Engineer: A cysteine in a surface loop, just ahead of a helix, marks this site. The target is a bacterial NIF system FeS cluster assembly NifU N-terminal domain-containing protein, and the binder is a 63-residue minibinder.

Target sequence: MDRQLQIQILLDHYERPRHRGALEEADVRMPGGNPGCGDVVTIHLKGAEDHSHIEDVTYEGEGCTISMAAASMILEEVHEKNLTMDEVLRMDYNEMIDKLGRQIVASRPKCATLGLGTLKAAIRKYQKDRRLDAAGVERPDSGDGLVFGEGAEEAARRDRE

Starting binder: SEEELERKQEAVLEGLFPIEGEFRARMREIRRQTPDPRERRRLREEAREEYREMKRQPLSLLR

A model of the two together, with the target as the first chain:
């Protein structure tokens, strides 16, 4: 992909974010962030009735150009391609970095992966909650929903395995 | 023109990246040097406001 086109796409998503905002009826609200760098994102996820497709997903946040643009780009792809939750969990962080432009994001790979990492964490919590409901087990309190920069890196490592 | 737009977009990014780097450095410094949670929160808020203001100039090139 041409460097100029990559810059155009990045700035377009930064200035005109897709699917940004709160989702009042979200099933999961998953905060994420990179400790020490100040980027924060919250993913709002609502599952479809089949518990496999995404009915709606949005994000809120504040951060660097790359992290906000990447979140917008990922959510646009999820909506446009009607990706299932399992398809999102299989998304490769390296492919996302390539779409943004490896040379553009070279010094900031954690920014590039924050949005997708937080989205995957939201999906995992959603699927866990559904399995507990199906088994008749009461859900634990939702104190385990935070994803920080280190958590996003661990999520990426787990996905490779 | 197409060439002017490309030049502006490059300039925006070249202006934003150093500002973002300085913001990260300041946030790390605040975390390291400010043990009191209330003061740390206040300093982080001040840093975020300054960061938003500093970004306005490079972003204005996209108008």
């Amino acid at each position: 992909m041409d460097r100029q086109l990559q810059i155009q796409i990045l700035l377009d998503h930064y200035e005109r974010p897709r699917h940004r905002g709160a989702l009042e009826e979200a099933d999961v609200r998953m905060p994420g962030g990179n400790p020490g760098c100040g980027d924060v994102v919250t993913i709002h996820l609502k599952g479809a009735e089949d518990h496999s497709h995404i009915e709606d997903v949005t994000y809120e946040g504040e951060g660097c150009t790359i992290s906000m643009a990447a979140a917008s780009m990922i959510l646009e792809e999820v909506h446009e391609k009607n990706l299932t939750m399992d398809e999102v969990l299989r998304m490769d962080y390296n492919e996302m970095i390539d779409k943004l432009g490896r040379q553009i994001v070279a010094s900031r790979p954690k920014c590039a992966t924050l949005g997708l990492g937080t989205l995957k964490a939201a999906i995992r919590k959603y699927q866990k909650d559904r399995r507990l409901d199906a088994a008749g087990v009461e859900r634990p309190d939702s104190g385990d929903g935070l994803v920080f920069g280190e958590g996003a890196e661990e999520a990426a490592r787990r996905d490779r395995e | 023109s197409e060439e002017e737009l490309e030049r502006k977009q490059e300039a925006v990014l070249e202006g934003l990246f150093p500002i973002e780097g300085e913001f990260r450095a300041r946030m790390r410094e605040i975390r390291r040097q400010t043990p009191d949670p209330r003061e740390r929160r206040r300093l982080r808020e001040e840093a975020r406001e300054e960061y938003r203001e500093m970004k306005r100039q490079p972003l204005s090139l996209l108008r």

Analyst: That is the target's Cys64, with Cys37 in another loop. The binder's first helix runs from the target's N-terminal helix to these loops, while its second reaches the target's Tyr14 and Glu62. Structures and outcomes alike are computed, not measured in an assay.

Engineer: Do the binder mutations Q9A and Y51R together compromise predicted binding relative to the start?

Analyst: Yes, severely. Gln9, in the first helix, rests against the target's Gln8 and Leu11, and Tyr51, in the second, grazes its Gly63 and Cys64. The variant has no reliable placement, and neither mutation can be blamed individually. The start remains the running best.

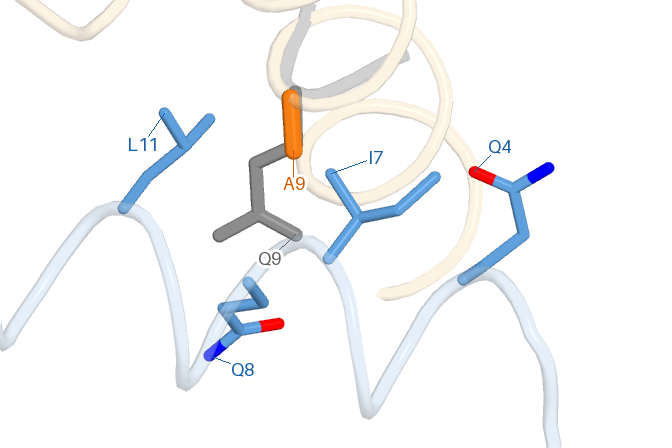
Q9A near the target's Gln8 and Leu11, with the old side chain gray, the new one orange and target residues blue. The close-ups each come from a single predicted structure, whose polar contacts are dashed; some don't hold up in repeat predictions, and the text doesn't count them.

Engineer: Would L16Y be considered affinity-maturing in the predictions?

Analyst: No, it sharply erodes predicted affinity. Leu16, in the first helix, only brushes the target's Leu11 and Thr65. With tyrosine, no dependable complex emerges, perhaps because the gap cannot take a large ring with a polar tip.

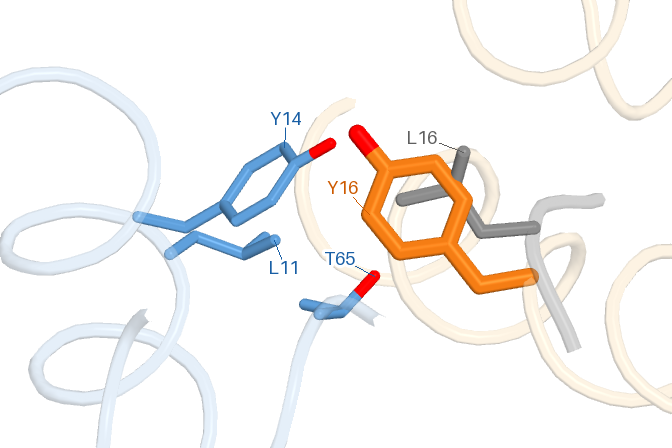
L16Y laid onto the earlier design's pose, with the target's Leu11, Tyr14 and Thr65.

Engineer: Is F17Y predicted to lose or gain affinity?

Analyst: It loses predicted affinity. Phe17, in the first helix, lies against the target's Ile66 and Ile104. Tyrosine adds only a hydroxyl, yet the docking becomes uncertain. A polar group may be costly to bury beside those hydrocarbon side chains.

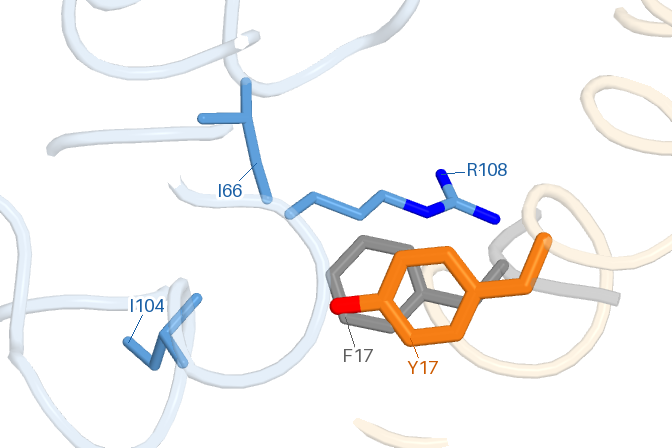
F17Y with the target's Ile66, Ile104 and Arg108.

Engineer: How does E10W with M27T stack up against the running best?

Analyst: Far behind on predicted binding. Both are in the first helix. Glu10 forms a salt bridge with the target's Arg3 and a hydrogen bond to its Gln4, while Met27 skims the target loop from Gly36 to Gly38. The new contacts are unresolved. Tryptophan cannot replace that charge pairing, but threonine may contribute to the loss too.

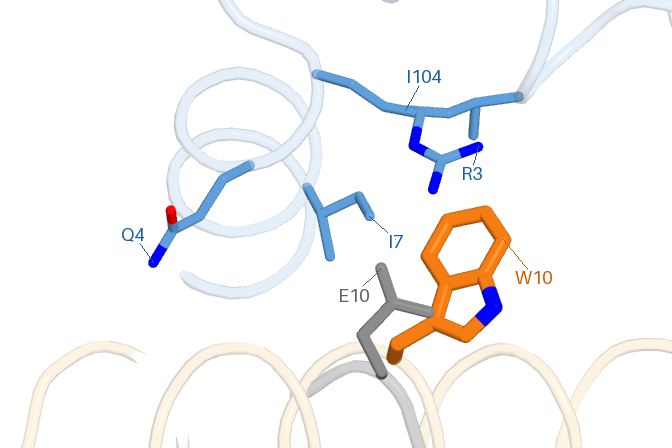
E10W with the target's Arg3, Gln4 and Ile7.

Engineer: Do M27L and K55M together compromise modelled binding?

Analyst: Yes, they do. Besides altering Met27 at the target's Cys37 loop, this design replaces Lys55, which hydrogen-bonds from the second helix to the target's Tyr14. Methionine has similar reach but no amine to donate that bond. With the pose uncertain and both positions changed, the cause stays open.

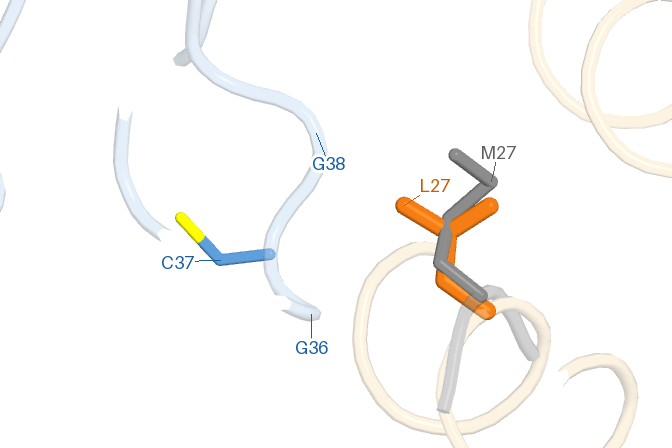
M27L with the target's Gly36, Cys37 and Gly38.

Engineer: Would E20R be expected to mature affinity?

Analyst: No, predicted affinity falls steeply. Glu20, in the first helix, sits against the target's Cys64 and hydrogen-bonds to both the backbone and side chain of its Thr65. Arginine yields no trustworthy placement. Thr65 begins a helix, where exposed backbone NH groups generally welcome a carboxylate, so a long, positive donor is probably a poor match.

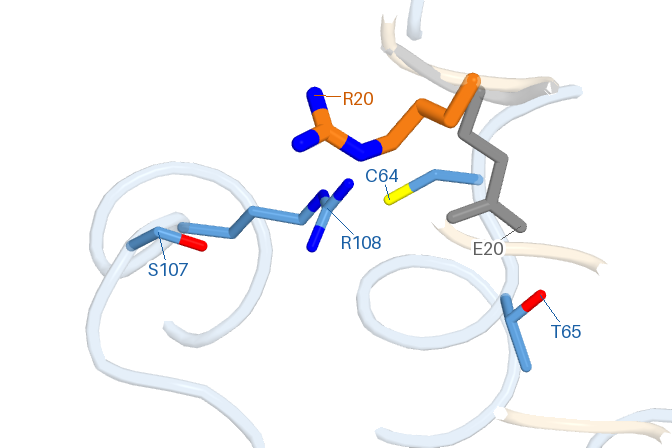
E20R overlaid on the earlier design's pose, with the target's Cys64, Thr65 and Arg108.

Engineer: Does E20Y lose or gain affinity in the model?

Analyst: Predicted affinity drops, though less than with arginine. Again the binder's position is unclear. Tyrosine can hydrogen-bond, but a bulky neutral ring is unlikely to reproduce the carboxylate's hold on the target's Thr65.

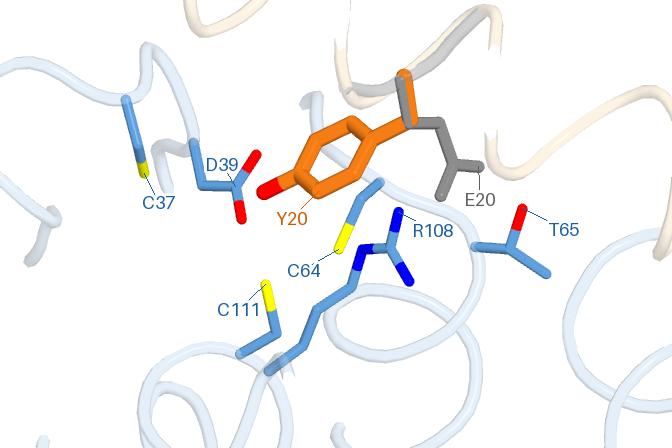
E20Y placed on the earlier design's pose, with the target's Cys37, Cys64 and Thr65.

Engineer: How does L62F stack up on predicted binding?

Analyst: Behind the running best, which is still the start. Leu62, at the end of the second helix, leans on the target's Glu15. The phenylalanine variant lacks a well-defined pose, so contacts cannot explain the loss, though this charged edge may offer little to a larger hydrophobe.

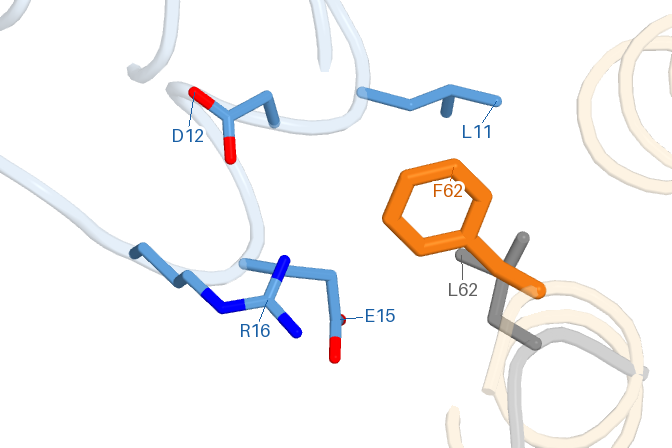
L62F with the target's Leu11, Asp12, Glu15 and Arg16.

Engineer: Does Q9R compromise predicted binding?

Analyst: No, it's a predicted improvement. Arginine keeps glutamine's contacts with the target's Gln8 and Leu11 and also reaches its Ile7. Elsewhere, the binder's Arg52 settles against the target's Glu62. Arginine makes no salt bridge at position 9, so the benefit plausibly comes from its long stem lying along the target helix. Q9R is carried forward.

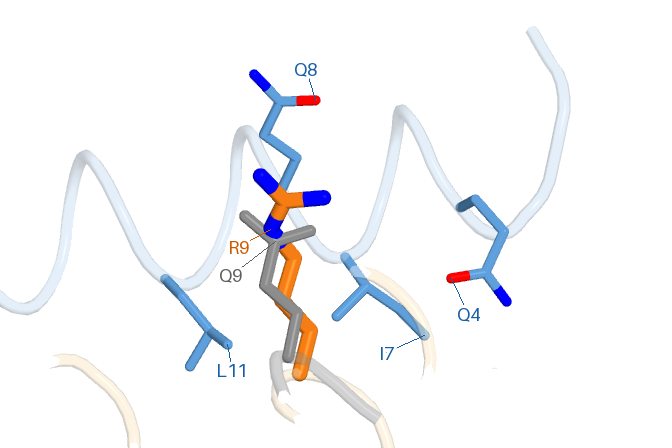
Q9R with the target's Ile7, Gln8 and Leu11.

Engineer: Would K55Q count as affinity-maturing on that background?

Analyst: No, it erodes predicted affinity. Glutamine preserves the hydrogen bond to the target's Tyr14, so the contacts don't account for this. Lysine's charge or reach may matter, and the earlier methionine also lacked the charge.

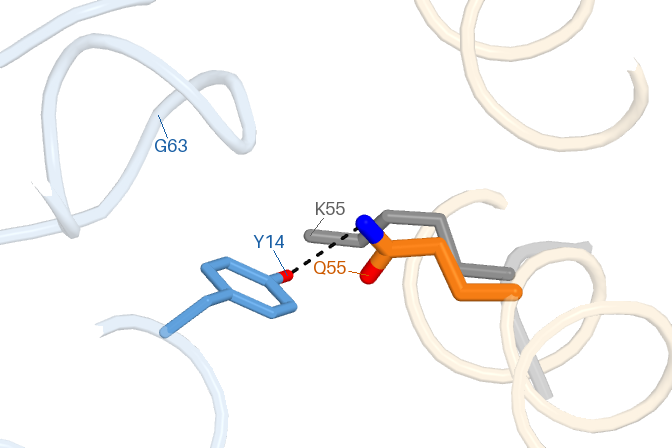
K55Q with the target's Tyr14 and Gly63.

Engineer: Is V12I expected to lose or gain affinity?

Analyst: It is expected to lose affinity. Either side chain, on the first helix, touches the target's Leu11, so the extra carbon finds no new partner. Meanwhile the binder's Arg52 loses its packing against the target's Glu62, which could reflect a small shift in seating.

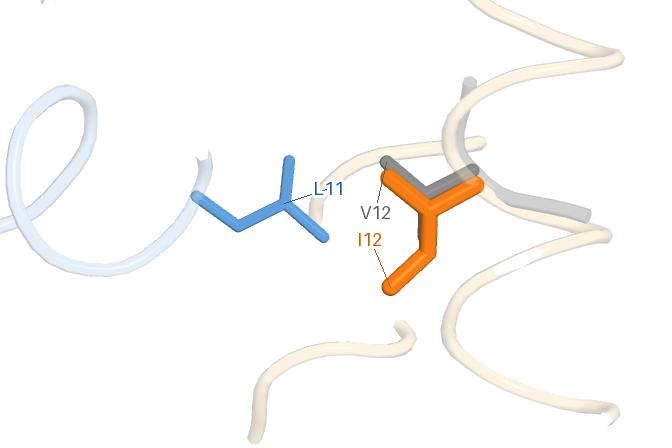
V12I with the target's Leu11.

Engineer: How does R24W stack up against the running best?

Analyst: Behind it on predicted binding. Arg24, in the first helix, pairs with the target's Asp39 in the starting design, but in the running best it just sits near the like-charged target Arg108. Tryptophan removes that charge and contacts the target's Cys37 and Cys64. However, the binder's Arg48 loses its hydrogen bond to the target's Gly38 backbone, suggesting that the big ring disturbs the fit at this loop.

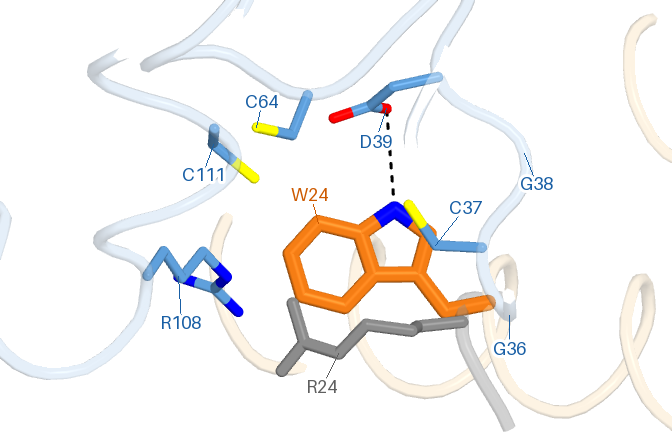
R24W with the target's Cys37, Asp39, Cys64 and Arg108.

Engineer: Does E20P compromise modelled binding?

Analyst: Yes, drastically. In the running best, Glu20 adds a salt bridge with the target's Arg108 to its hold on the target's Thr65. Proline can supply neither and tends to kink helices, either of which could explain why no credible complex appears.

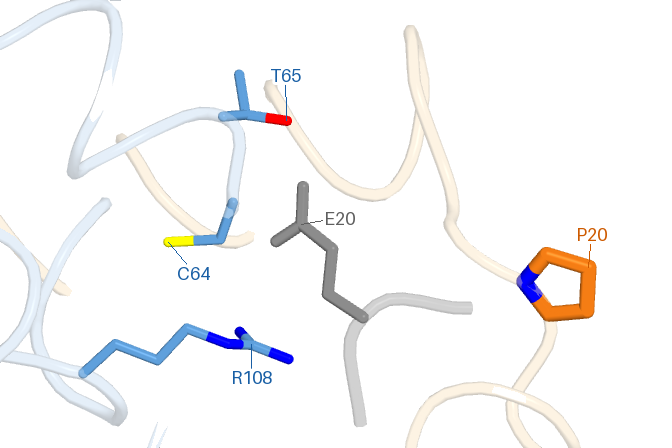
E20P superimposed on the earlier design's pose, with the target's Cys64, Thr65 and Arg108.

Engineer: Would R24H be considered affinity-maturing?

Analyst: Yes, it matures predicted affinity. Histidine ends the close approach of like charges, nestles against the target's Cys37, Asp39 and Cys64, and hydrogen-bonds to that Asp39. The binder's Glu20 now also presses on the target's Thr65, and its Arg28 gains packing and a backbone-to-backbone hydrogen bond with the target's Gly36. Tryptophan removed the charge too, so compact size and the Asp39 bond probably make the difference. R24H joins Q9R in the running best.

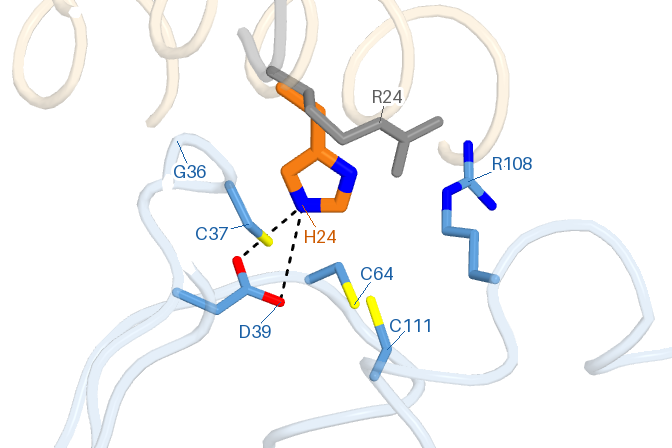
R24H with the target's Cys37, Asp39, Cys64 and Arg108.

Engineer: Does F17L lose or gain predicted affinity?

Analyst: It loses a great deal. Phe17 now covers the target's Ile66, Ile104 and Arg108, but leucine retains only a backbone-mediated hydrogen bond to Arg108. The binder's Arg9 also leaves the target's Ile7, and its Leu13 leaves the target's Leu10 and Leu11. Together with tyrosine's result, this suggests the patch needs a ring that is both broad and nonpolar.

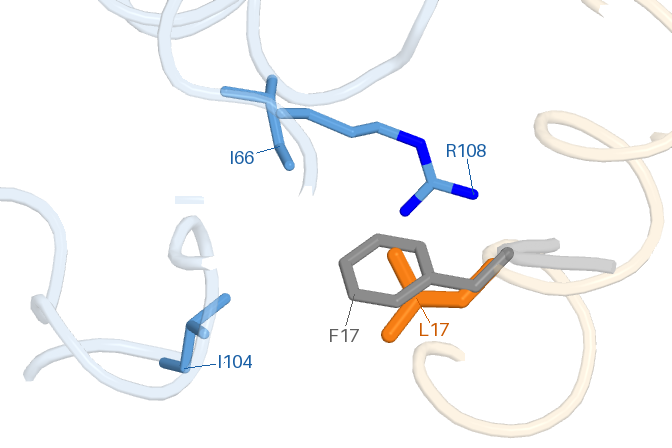
F17L with the target's Ile66, Ile104 and Arg108.

Engineer: How does E6F with R28P stack up?

Analyst: Behind the running best in the predictions. Early in the first helix, phenylalanine touches the target's Gln4 just as glutamate does. Late in that helix, proline stays against the target's Gly36 but loses the backbone hydrogen bond, consistent with having no amide hydrogen. The binder's Arg9 also loses the target's Ile7, and its Tyr51 loses the target's Gly63. Neither mutation's share is isolated.

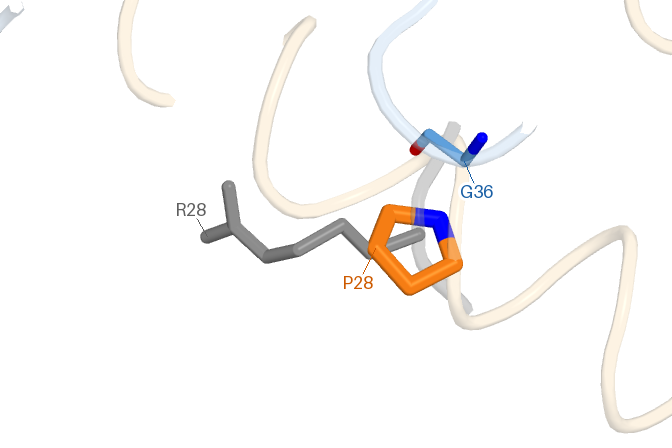
R28P with the target's Gly36.

Engineer: Do L13F and H24F together compromise predicted binding?

Analyst: Yes, heavily. At position 13, in the first helix, phenylalanine keeps the target's Ile7 and Leu11 but trades its Leu10 for Ile104. Phe24 additionally reaches the target's Arg108 and Cys111, yet cannot hydrogen-bond to its Asp39. The binder's Glu6 moves from the target's Gln4 to Gln8, its Arg9 from the target's Ile7 to Asp12, and its Glu10 loses the salt bridge with the target's Arg3. The helix seems to shift, and either ring could be responsible.

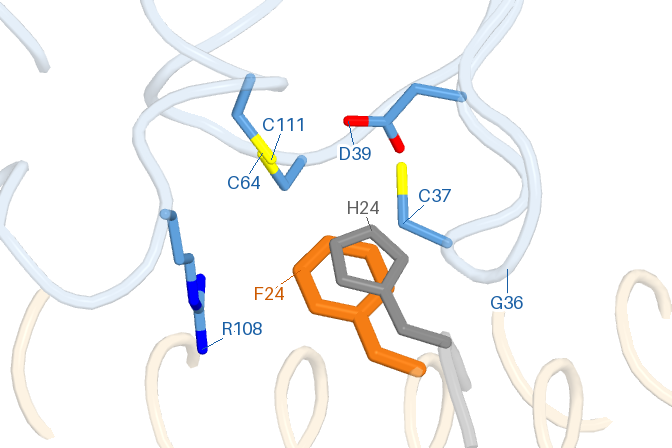
H24F with the target's Cys37, Asp39, Cys64 and Cys111.

Engineer: Would E20D with F23I be expected to mature affinity?

Analyst: Yes, predicted affinity rises. Aspartate keeps the packing on the target's Cys64 and Thr65 and the hydrogen bonds to Thr65, while giving up the salt bridge to its Arg108. A helical turn along, Phe23 rests on the target's Gly38, whereas isoleucine has no lasting contact.

The binder's Phe17 and Lys55 gain contacts with the target's Thr65, and its Leu59 with the target's Glu15. Some contacts go, including the binder's Leu13 with the target's Leu10 and Phe17's packing on the target's Arg108. Smaller side chains may let the binder sit closer around Thr65, but neither mutation earns the credit alone. Both are carried forward.

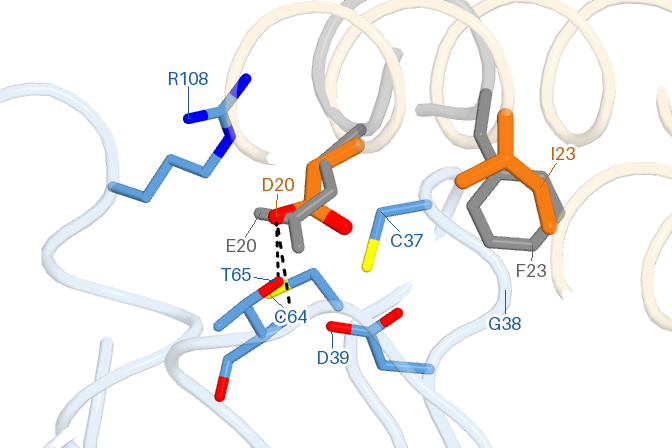
E20D and F23I with the target's Gly38, Cys64, Thr65 and Arg108.

Engineer: Is L13I predicted to lose or gain affinity?

Analyst: Neither, as the prediction is roughly level. Isoleucine meets the target's Ile7 and Leu11 as leucine does, although the binder's Glu10 slips off that Ile7. A similarly sized aliphatic side chain seems to serve equally well. Leu13 stays.

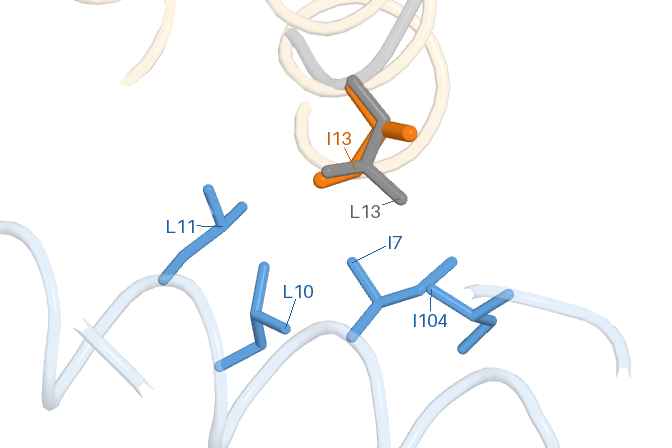
L13I with the target's Ile7, Leu10, Leu11 and Ile104.

Engineer: Which design is best overall?

Analyst: The one carrying Q9R, E20D, F23I and R24H. It has a confidently modelled interface and is predicted to bind far better than the start.

Final binder: SEEELERKREAVLEGLFPIDGEIHARMREIRRQTPDPRERRRLREEAREEYREMKRQPLSLLR

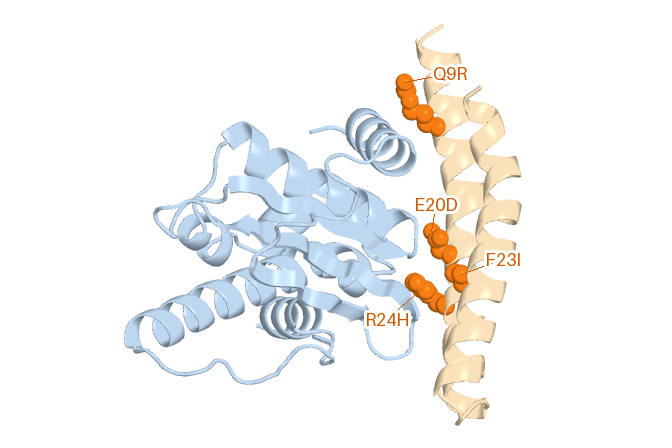
The final complex, with the target pale blue, the binder pale orange and side chains that differ from the start as orange spheres.

Engineer: What does this target want from a binder?

Analyst: At the center, the predictions favor phenylalanine at binder position 17 over the target's Ile66 and Ile104, a carboxylate at 20 on its Thr65, and histidine at 24 against its cysteines and Asp39. Aspartate at 20 does best, though only seen alongside isoleucine at 23.

Along the target's first helix, they favor arginine at binder position 9, valine at 12, leucine or isoleucine at 13, and lysine at 55. The binder's Glu10 and Arg52 keep salt bridges to the target's Arg3 and Glu62, though neither is changed on its own.

They disfavor larger side chains at binder positions 12, 16 and 62, tyrosine or leucine at 17, losing the acid at 20, and tryptophan at 24. Designs with proline in the first helix also fare worse. Overall, the predictions favor close-fitting side chains with matched polar partners over added bulk.